# Substitutions in an antibody Fv modelled against an ATP synthase delta/epsilon domain

The starting design is an antibody Fv set against a mostly β-stranded surface of its target, a Bacteroidales protein containing the N-terminal domain of the ATP synthase F1 delta/epsilon subunit.

Target: MGTKNIILNLSSPEKALSGVEVQRVTLPGENGRFTVLYGHAPIISTLAEGDILYTAADGKETVQHIKSGFVEVRDNIVSVSAEMQ

Starting design: VH: EVQLQESGPSLVKPSQTLSLTCSVTGDSDGSVLWSWIRKFPGNKLEYMGYIVYSGSTYYHPSLKSRISITRDTSKNQYYLQLNSVTTEDTATYYCARGFASYWGQGTSVTVSS VL: DIVLTQSPATLSVTPGDSVSLSCRASQSVSNALHWYQQKSHESPRLLIKYASTLESGIPSRFSGSGSGTDFTLSINSVETEDFGMYFCQQLATDPITFGGGTKLEIK

Predicted structure:
């Protein structure tokens, strides 16, 4: 299988990302950071204060700081609901 | 064009602190994180850790007690400190953009009495 | 830690040969695997990102394939400047790890 990407959705009062195609997302889980790639098993987790790091389809890394949040991973879709302030 | 240049001492005595600087030019809009990686004699590579532009860090668990990565964004410089070095820390040290899309020139460090 | 095993350790070839270098992971890394080249007295250079994406500026004779645990770097018609060390890297699971390398040398 060549390039396989996941979809990142980020929702917060300040901004939203919808349908962003990414190769890799690292999330600040309450029990430590973890990385989501194509084929990740379903998970729902709370997120601590920290950085969401994601790699776009073209390879560019992007960071988004959050104060807290939740993530659902399902069917190669990563849906984050976060508070940035 | 991004350029990375490592600098620091080439010889450090056991038990001392290794301090290295990575100077970055040409990446004005650029990377959100910078890595430190070392190559031991015998071609073994070890990913040491990274710093994001916000100041958050990640360290390899085996180094966590002795490593510090910091930065000075006004100078576009990134720093590695490794405390309590032994001869096993002898390596070529690289800074790198991201995880690593571009590597510095590397600096050879020998730990010896 | 995820162990990346590269084989063969040394590969001796004549310029013009086509070759394949193997990288096998101790557990799935999905497609989060990069390939690097390091020539003598030079820094590593990124060749392939995310298993199969060719880095900008890298000759098209390089290609990558694989997913999960079994990955291949292919060089179609090796040129004299291609001799050196080749490393794979996984960035799926912390800590990020590298393979032990394959030396590509002239026969």

Residues are numbered sequentially along each chain, not by an antibody scheme. All structures, and all judgements of whether binding rises, falls or holds, are computed rather than measured.

Heavy-chain Val32, Tyr53 and Phe99 rest on a patch formed by target Arg24, Glu61 and Val63. Heavy-chain Tyr50 reaches target Arg33 and Leu53, while heavy-chain Ser54 and Ser56 hydrogen-bond to target Asp51. Light-chain Tyr50 and Leu91 lie around target Arg24, and the remaining light-chain contacts involve target loops at Thr3, Lys4, Leu37 and Tyr38. Each round modifies the parent sequence, meaning the best design so far.

## Round 1

Light-chain Leu91Asn, in CDR-L3, is computed to be unfavorable. The leucine packs against target Arg24 and hydrogen-bonds to it through the backbone, whereas the variant cannot be placed with confidence. A polar amide is probably a poorer partner for the arginine's aliphatic stem.

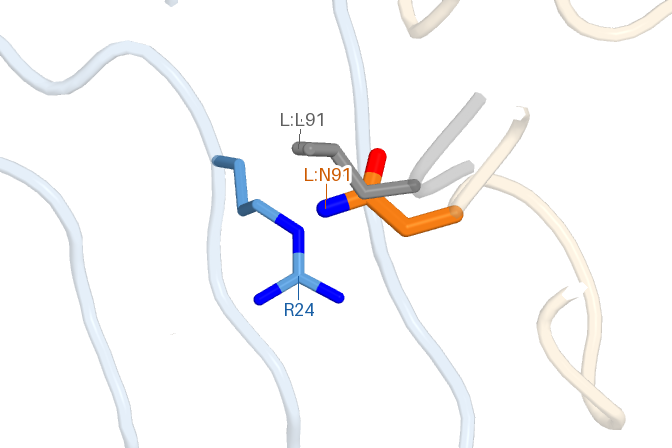
Light-chain Leu91Asn beside target Arg24, with the old side chain gray, the new one orange and target residues blue. These views use one predicted model apiece and draw its polar contacts as dashes; only those that persist from model to model count as bonds in the text.

## Round 2

Heavy-chain Ser56Gly, in CDR-H2, is computed to be favorable and enters the parent sequence. The serine's hydrogen bond to target Asp51 gives way to a marginal contact, so the contacts do not explain the gain. Glycine may ease the loop's turn.

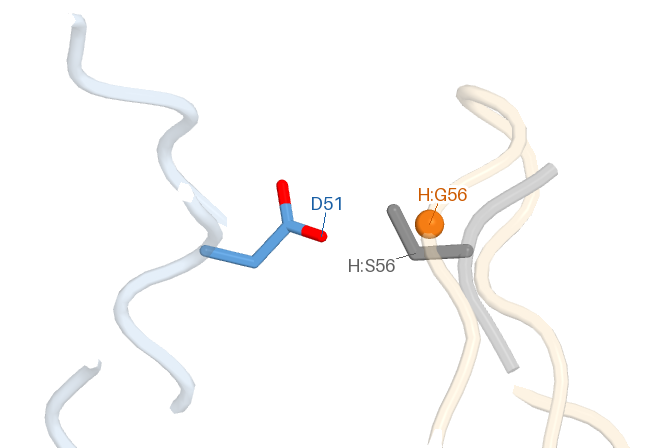
Heavy-chain Ser56Gly beside target Asp51.

## Round 3

For light-chain Ser30Gly, the computed effect is strongly unfavorable. This CDR-L1 serine lies against target Leu37 and hydrogen-bonds to the backbone of target Tyr38. No reliable pose emerges without it, suggesting that its small hydroxyl side chain helps fix the light chain to this target loop.

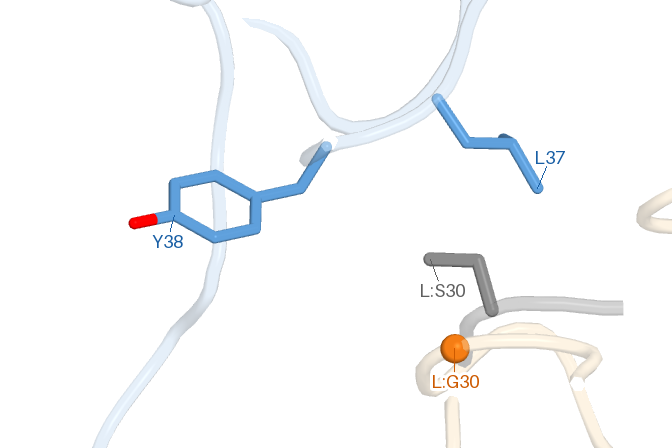
Light-chain Ser30Gly with target Leu37 and Tyr38.

## Round 4

Heavy-chain Val52Thr + Ser54Ile and light-chain Asp94Ser are together computed to be strongly unfavorable. In the parent sequence, heavy-chain Val52 packs against target Val63, heavy-chain Ser54 only grazes target Asp51, and light-chain Asp94 forms a salt bridge with target Arg33. The variant's placement is uncertain. Losing the charge pair could be responsible, as could putting isoleucine near a carboxylate.

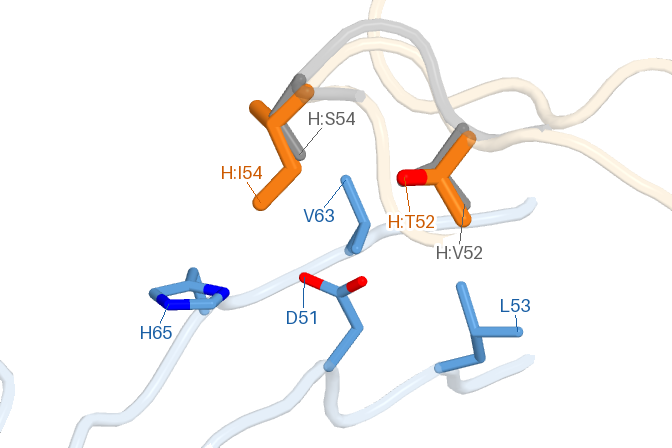
Heavy-chain Val52Thr + Ser54Ile, laid onto the earlier design's pose, with target Asp51, Leu53, Val63 and His65.

## Round 5

Heavy-chain Tyr53Ser is computed to be favorable and is carried forward. The tyrosine rests on target Val63, which serine scarcely reaches, but heavy-chain Tyr50 recovers the hydrogen bond to target Arg33 seen in the starting design. Removing the ring may let CDR-H2 settle better against the strands.

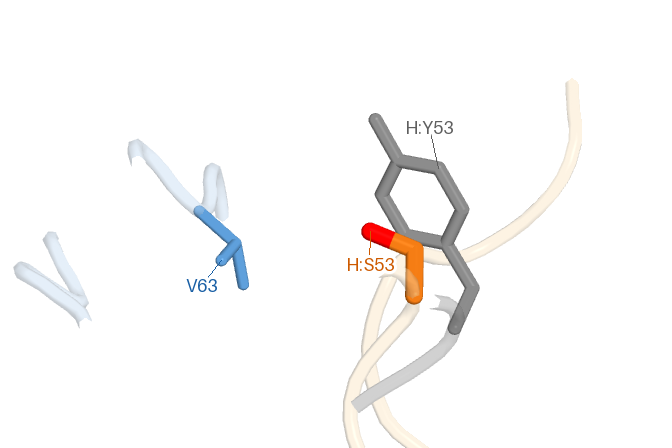
Heavy-chain Tyr53Ser beside target Val63.

## Round 6

Combining heavy-chain Leu33Ile + Ser53Thr with light-chain Asn31Arg is computed to be very unfavorable. Beforehand, heavy-chain Leu33 packs against target Leu53, while heavy-chain Ser53 and light-chain Asn31 just brush target Val63 and Lys4, respectively. No dependable pose results. Branching near the backbone might disturb the fit, or arginine might repel the target lysine, but these effects cannot be separated.

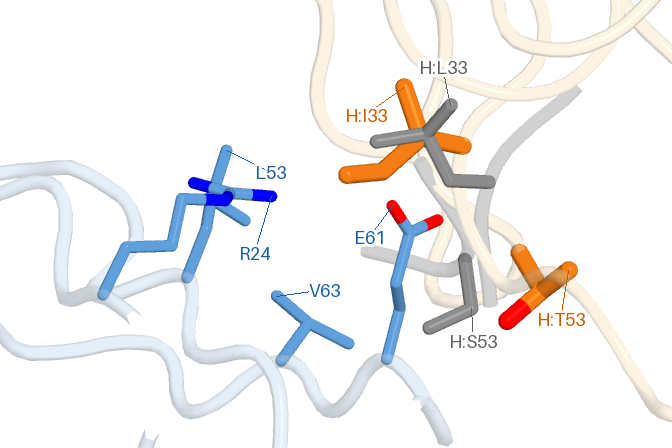
Heavy-chain Leu33Ile + Ser53Thr with target Arg24, Leu53, Glu61 and Val63.

## Round 7

Heavy-chain Asp29Glu + Tyr58Gln with light-chain Tyr50Ser is also computed to be strongly unfavorable. Heavy-chain Asp29 has no steady target contact, but heavy-chain Tyr58 lies against target Arg33. Light-chain Tyr50 covers target Gln23, Arg24 and Thr55, hydrogen-bonding to the last. The variant has no trustworthy pose, plausibly because both aromatic surfaces disappear at once.

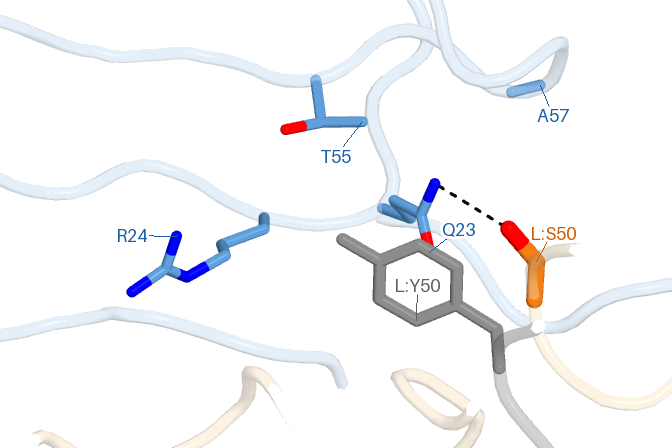
Light-chain Tyr50Ser with target Gln23, Arg24, Thr55 and Ala57.

## Round 8

Heavy-chain Ser31Asn + Val52Thr is computed to be favorable, and both substitutions are retained. Neither residue at heavy-chain position 31 touches the target steadily. At heavy-chain position 52, valine packs against target Leu53 and Val63; threonine keeps the Val63 contact and hydrogen-bonds to target Asp51. Its valine-like shape and added hydroxyl appear to suit this mixed surface, although its contribution is not isolated. Evidently Val52Thr can be tolerated outside the round 4 combination.

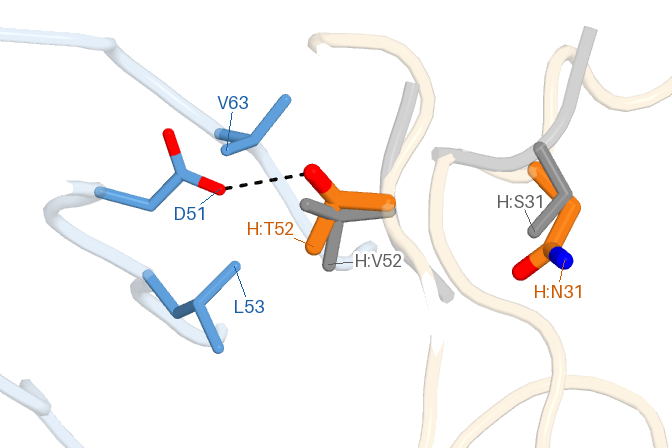
Heavy-chain Ser31Asn + Val52Thr with target Asp51, Leu53 and Val63.

## Round 9

Heavy-chain Ala100Gly + Ser101Tyr with light-chain Pro95Asn is computed to be favorable, and all three join the parent sequence. Of these positions, only heavy-chain 101 acquires a steady contact, its tyrosine lying against target Lys60, whose long aliphatic chain suits a ring.

The heavy-chain contacts also rearrange. Val32 leaves target Glu61, Thr62 and Val63, while Asn31 forms a backbone-to-backbone hydrogen bond with target Val63, Leu33 meets target Glu61, and Thr52 packs against target Asp51. The gain may reflect the ring, the rearrangement or both.

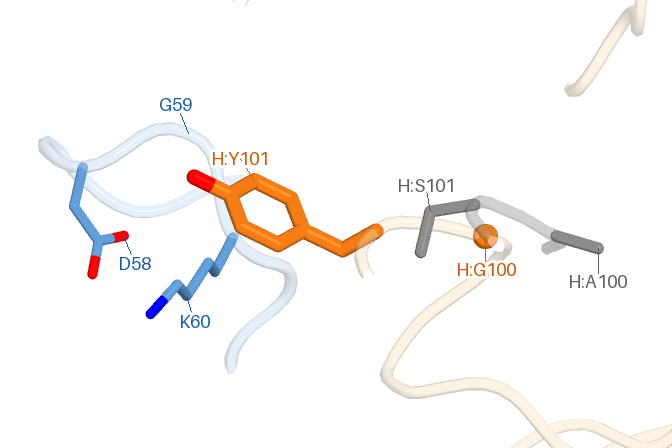
Heavy-chain Ala100Gly + Ser101Tyr with target Asp58, Gly59 and Lys60.

## Round 10

The computed effect of heavy-chain Gly98Asp + Phe99Ser, in CDR-H3, is unfavorable. Where glycine hardly touches target Glu61, aspartate presses a like charge against it. Serine loses the phenylalanine's packing on target Arg24 and Glu61, and the round 9 rearrangement reverses. Both repulsion and lost packing are plausible costs.

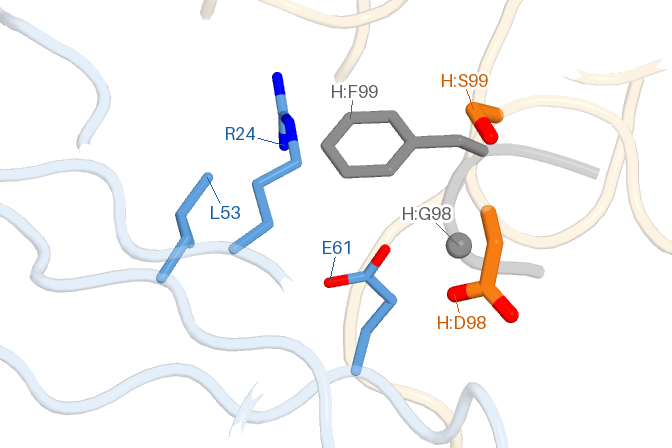
Heavy-chain Gly98Asp + Phe99Ser with target Arg24, Leu53 and Glu61.

## Round 11

Light-chain Tyr50Asp, in CDR-L2, is computed to be strongly unfavorable. Aspartate keeps contact with target Gln23 but loses target Arg24 and Thr55, including the hydrogen bond. Despite its complementary charge, it forms no salt bridge with the arginine, suggesting that this site needs reach and a broad surface.

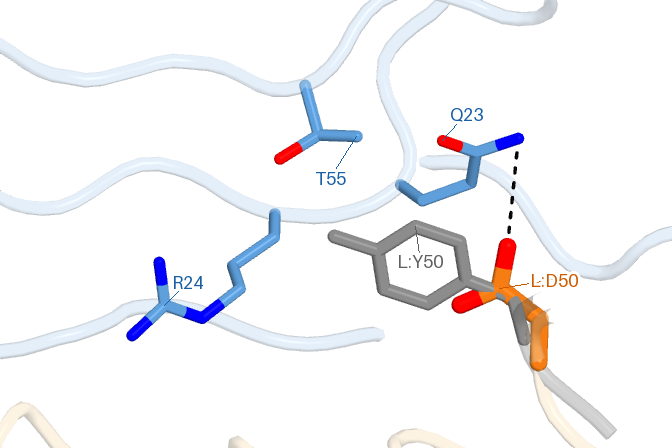
Light-chain Tyr50Asp with target Gln23, Arg24 and Thr55.

## Round 12

Light-chain Tyr50Val + Leu91Ser is likewise computed to be very unfavorable. Valine touches target Thr3 and Gln23 but misses Arg24 and Thr55. Serine preserves the backbone hydrogen bond to target Arg24 without the leucine's packing. Heavy-chain Tyr50 and Tyr101 also lose their packing on target Leu53 and Lys60, and light-chain Ser30 loses its bond to target Tyr38. Uncovering the arginine appears to loosen the wider interface.

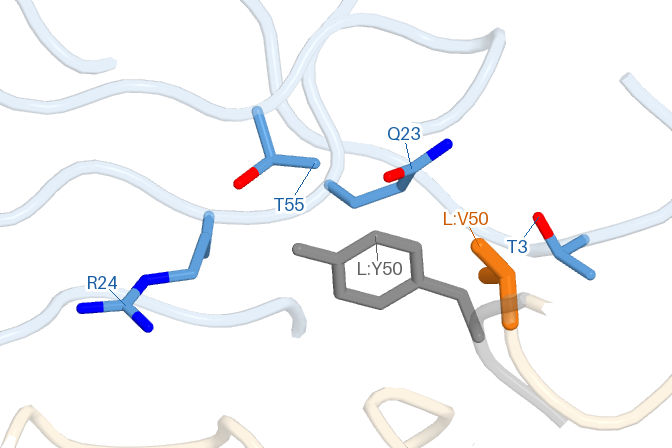
Light-chain Tyr50Val with target Thr3, Gln23, Arg24 and Thr55.

## Round 13

Light-chain Asp94Gly is computed to be strongly unfavorable. The aspartate now forms salt bridges with both target Arg24 and Arg33, whereas glycine makes no lasting contact. Light-chain Thr93 also loses its backbone hydrogen bond to target Arg24. The carboxylate probably anchors CDR-L3 to this basic patch, which could also help explain round 4.

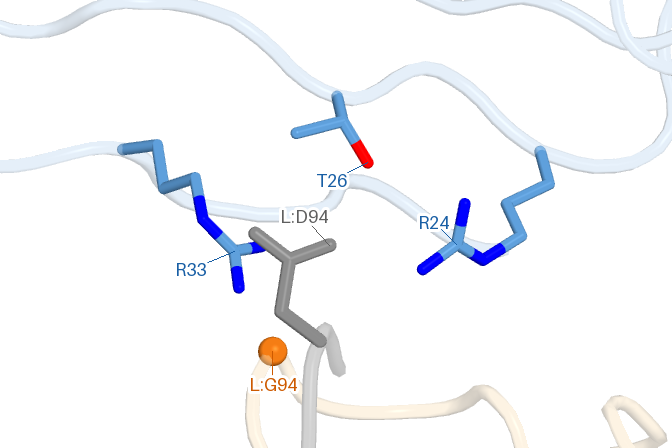
Light-chain Asp94Gly with target Arg24, Thr26 and Arg33.

## Round 14

Light-chain Tyr50Thr is computed to be unfavorable, though less so than aspartate at this position. Threonine touches target Thr3 and Gln23 and hydrogen-bonds to the latter, perhaps a partial compensation. It still fails to reach target Arg24 and Thr55, and light-chain Thr93 again loses its bond to the arginine.

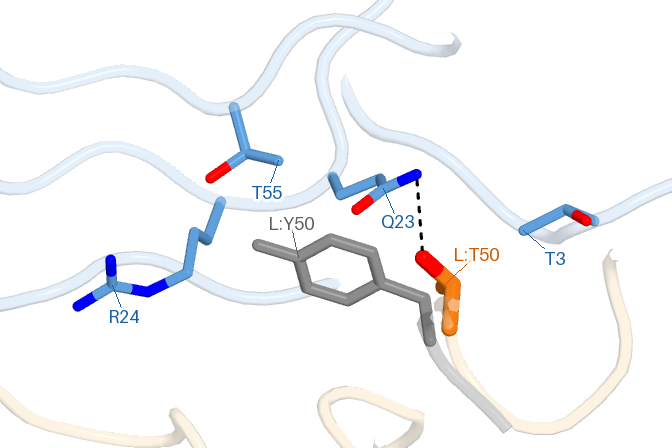
Light-chain Tyr50Thr with target Thr3, Gln23, Arg24 and Thr55.

## Round 15

Light-chain Ala92Arg is computed to be roughly neutral and is not retained. Alanine skims target Thr35 and Leu37, while arginine packs against Leu37. The position seems to have room for a long side chain, but the extra contact brings no evident benefit.

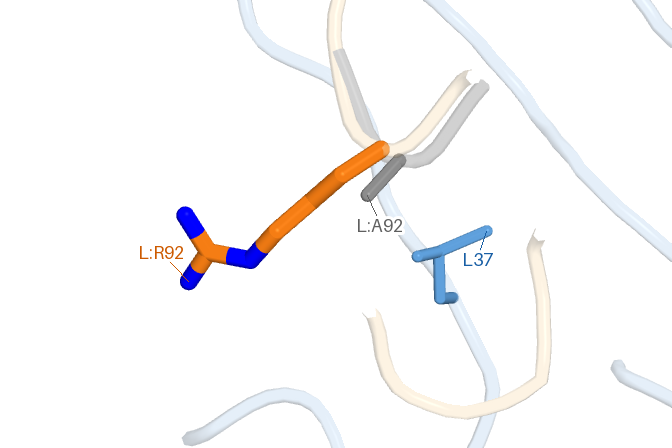
Light-chain Ala92Arg beside target Leu37.

## Round 16

Heavy-chain Leu33Phe + Phe99Glu + Tyr101Asp is computed to be unfavorable. The new glutamate forms a salt bridge with target Arg24 and hydrogen bonds with target Thr55 and Glu61, but sits close to the latter's like charge. The new phenylalanine only grazes target Leu53 and Glu61, where leucine packs, and aspartate gives up the tyrosine's contact with target Lys60. Light-chain Tyr50 and Thr93 lose their hydrogen bonds as well. The added polar contacts apparently cannot repay these losses.

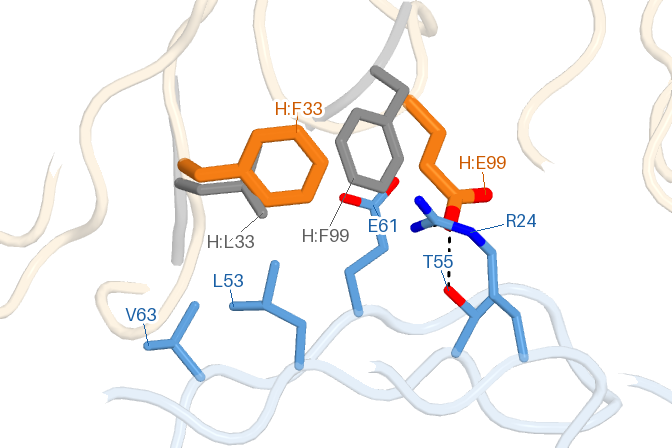
Heavy-chain Leu33Phe + Phe99Glu with target Arg24, Leu53, Thr55, Glu61 and Val63.

## Round 17

Heavy-chain Gly98Arg + Tyr101Asp with light-chain Asn31Gln is computed to be unfavorable. Arginine turns glycine's marginal contact with target Glu61 into a salt bridge, but aspartate again loses target Lys60. Glutamine keeps the asparagine's hydrogen bond to the backbone of target Lys4 and touches target Thr3, while losing the bond to target Gln23. The round 9 rearrangement reverses, as in round 10, hinting that a side chain at heavy-chain position 98 disturbs it.

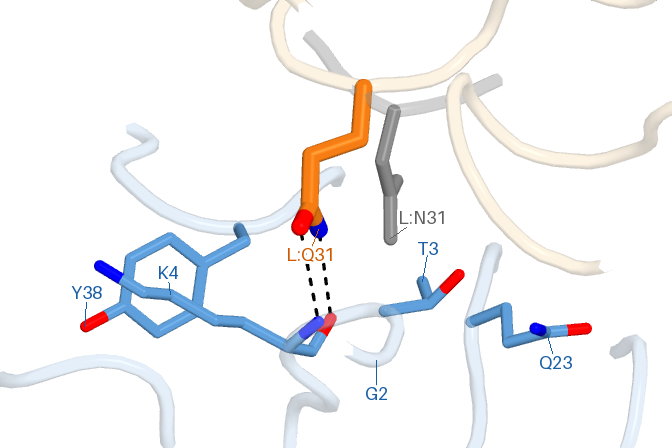
Light-chain Asn31Gln with target Gly2, Thr3, Lys4, Gln23 and Tyr38.

## The resulting design and the target's preferences

The best design is that of round 9, carrying heavy-chain Ser31Asn + Val52Thr + Tyr53Ser + Ser56Gly + Ala100Gly + Ser101Tyr and light-chain Pro95Asn. Its interface is modelled confidently, and it is predicted to bind far better than the starting design.

Final design: VH: EVQLQESGPSLVKPSQTLSLTCSVTGDSDGNVLWSWIRKFPGNKLEYMGYITSSGGTYYHPSLKSRISITRDTSKNQYYLQLNSVTTEDTATYYCARGFGYYWGQGTSVTVSS VL: DIVLTQSPATLSVTPGDSVSLSCRASQSVSNALHWYQQKSHESPRLLIKYASTLESGIPSRFSGSGSGTDFTLSINSVETEDFGMYFCQQLATDNITFGGGTKLEIK

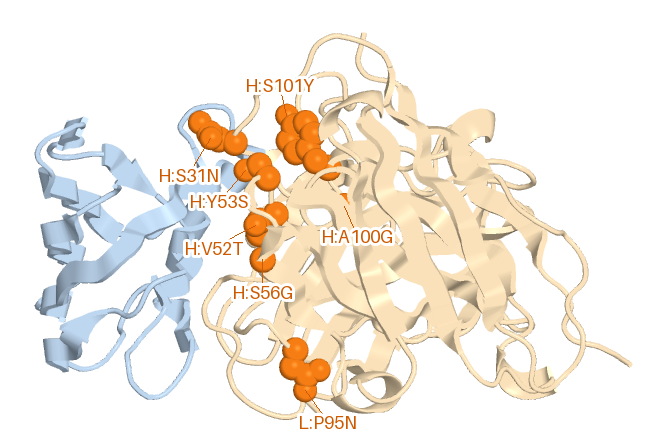
The whole final complex, with the target pale blue, the binder pale orange and side chains that differ from the start as orange spheres.

The predictions favor enclosing target Arg24 with an aromatic ring at light-chain 50 and a hydrophobic side chain at light-chain 91. They also favor a carboxylate at light-chain 94, bridging target Arg24 and Arg33, and serine at light-chain 30, holding the target loop at Leu37 and Tyr38.

In the heavy chain, they favor small residues at 53 and 56. Combined substitutions give less certain support for threonine at 52 beside target Asp51, leucine at 33 on target Leu53, glycine at 98, and rings at 99 and 101 against target Glu61 and Lys60. The predictions argue against shrinking the side chains around target Arg24, placing acids beside target Glu61, or trading established packing for new salt bridges.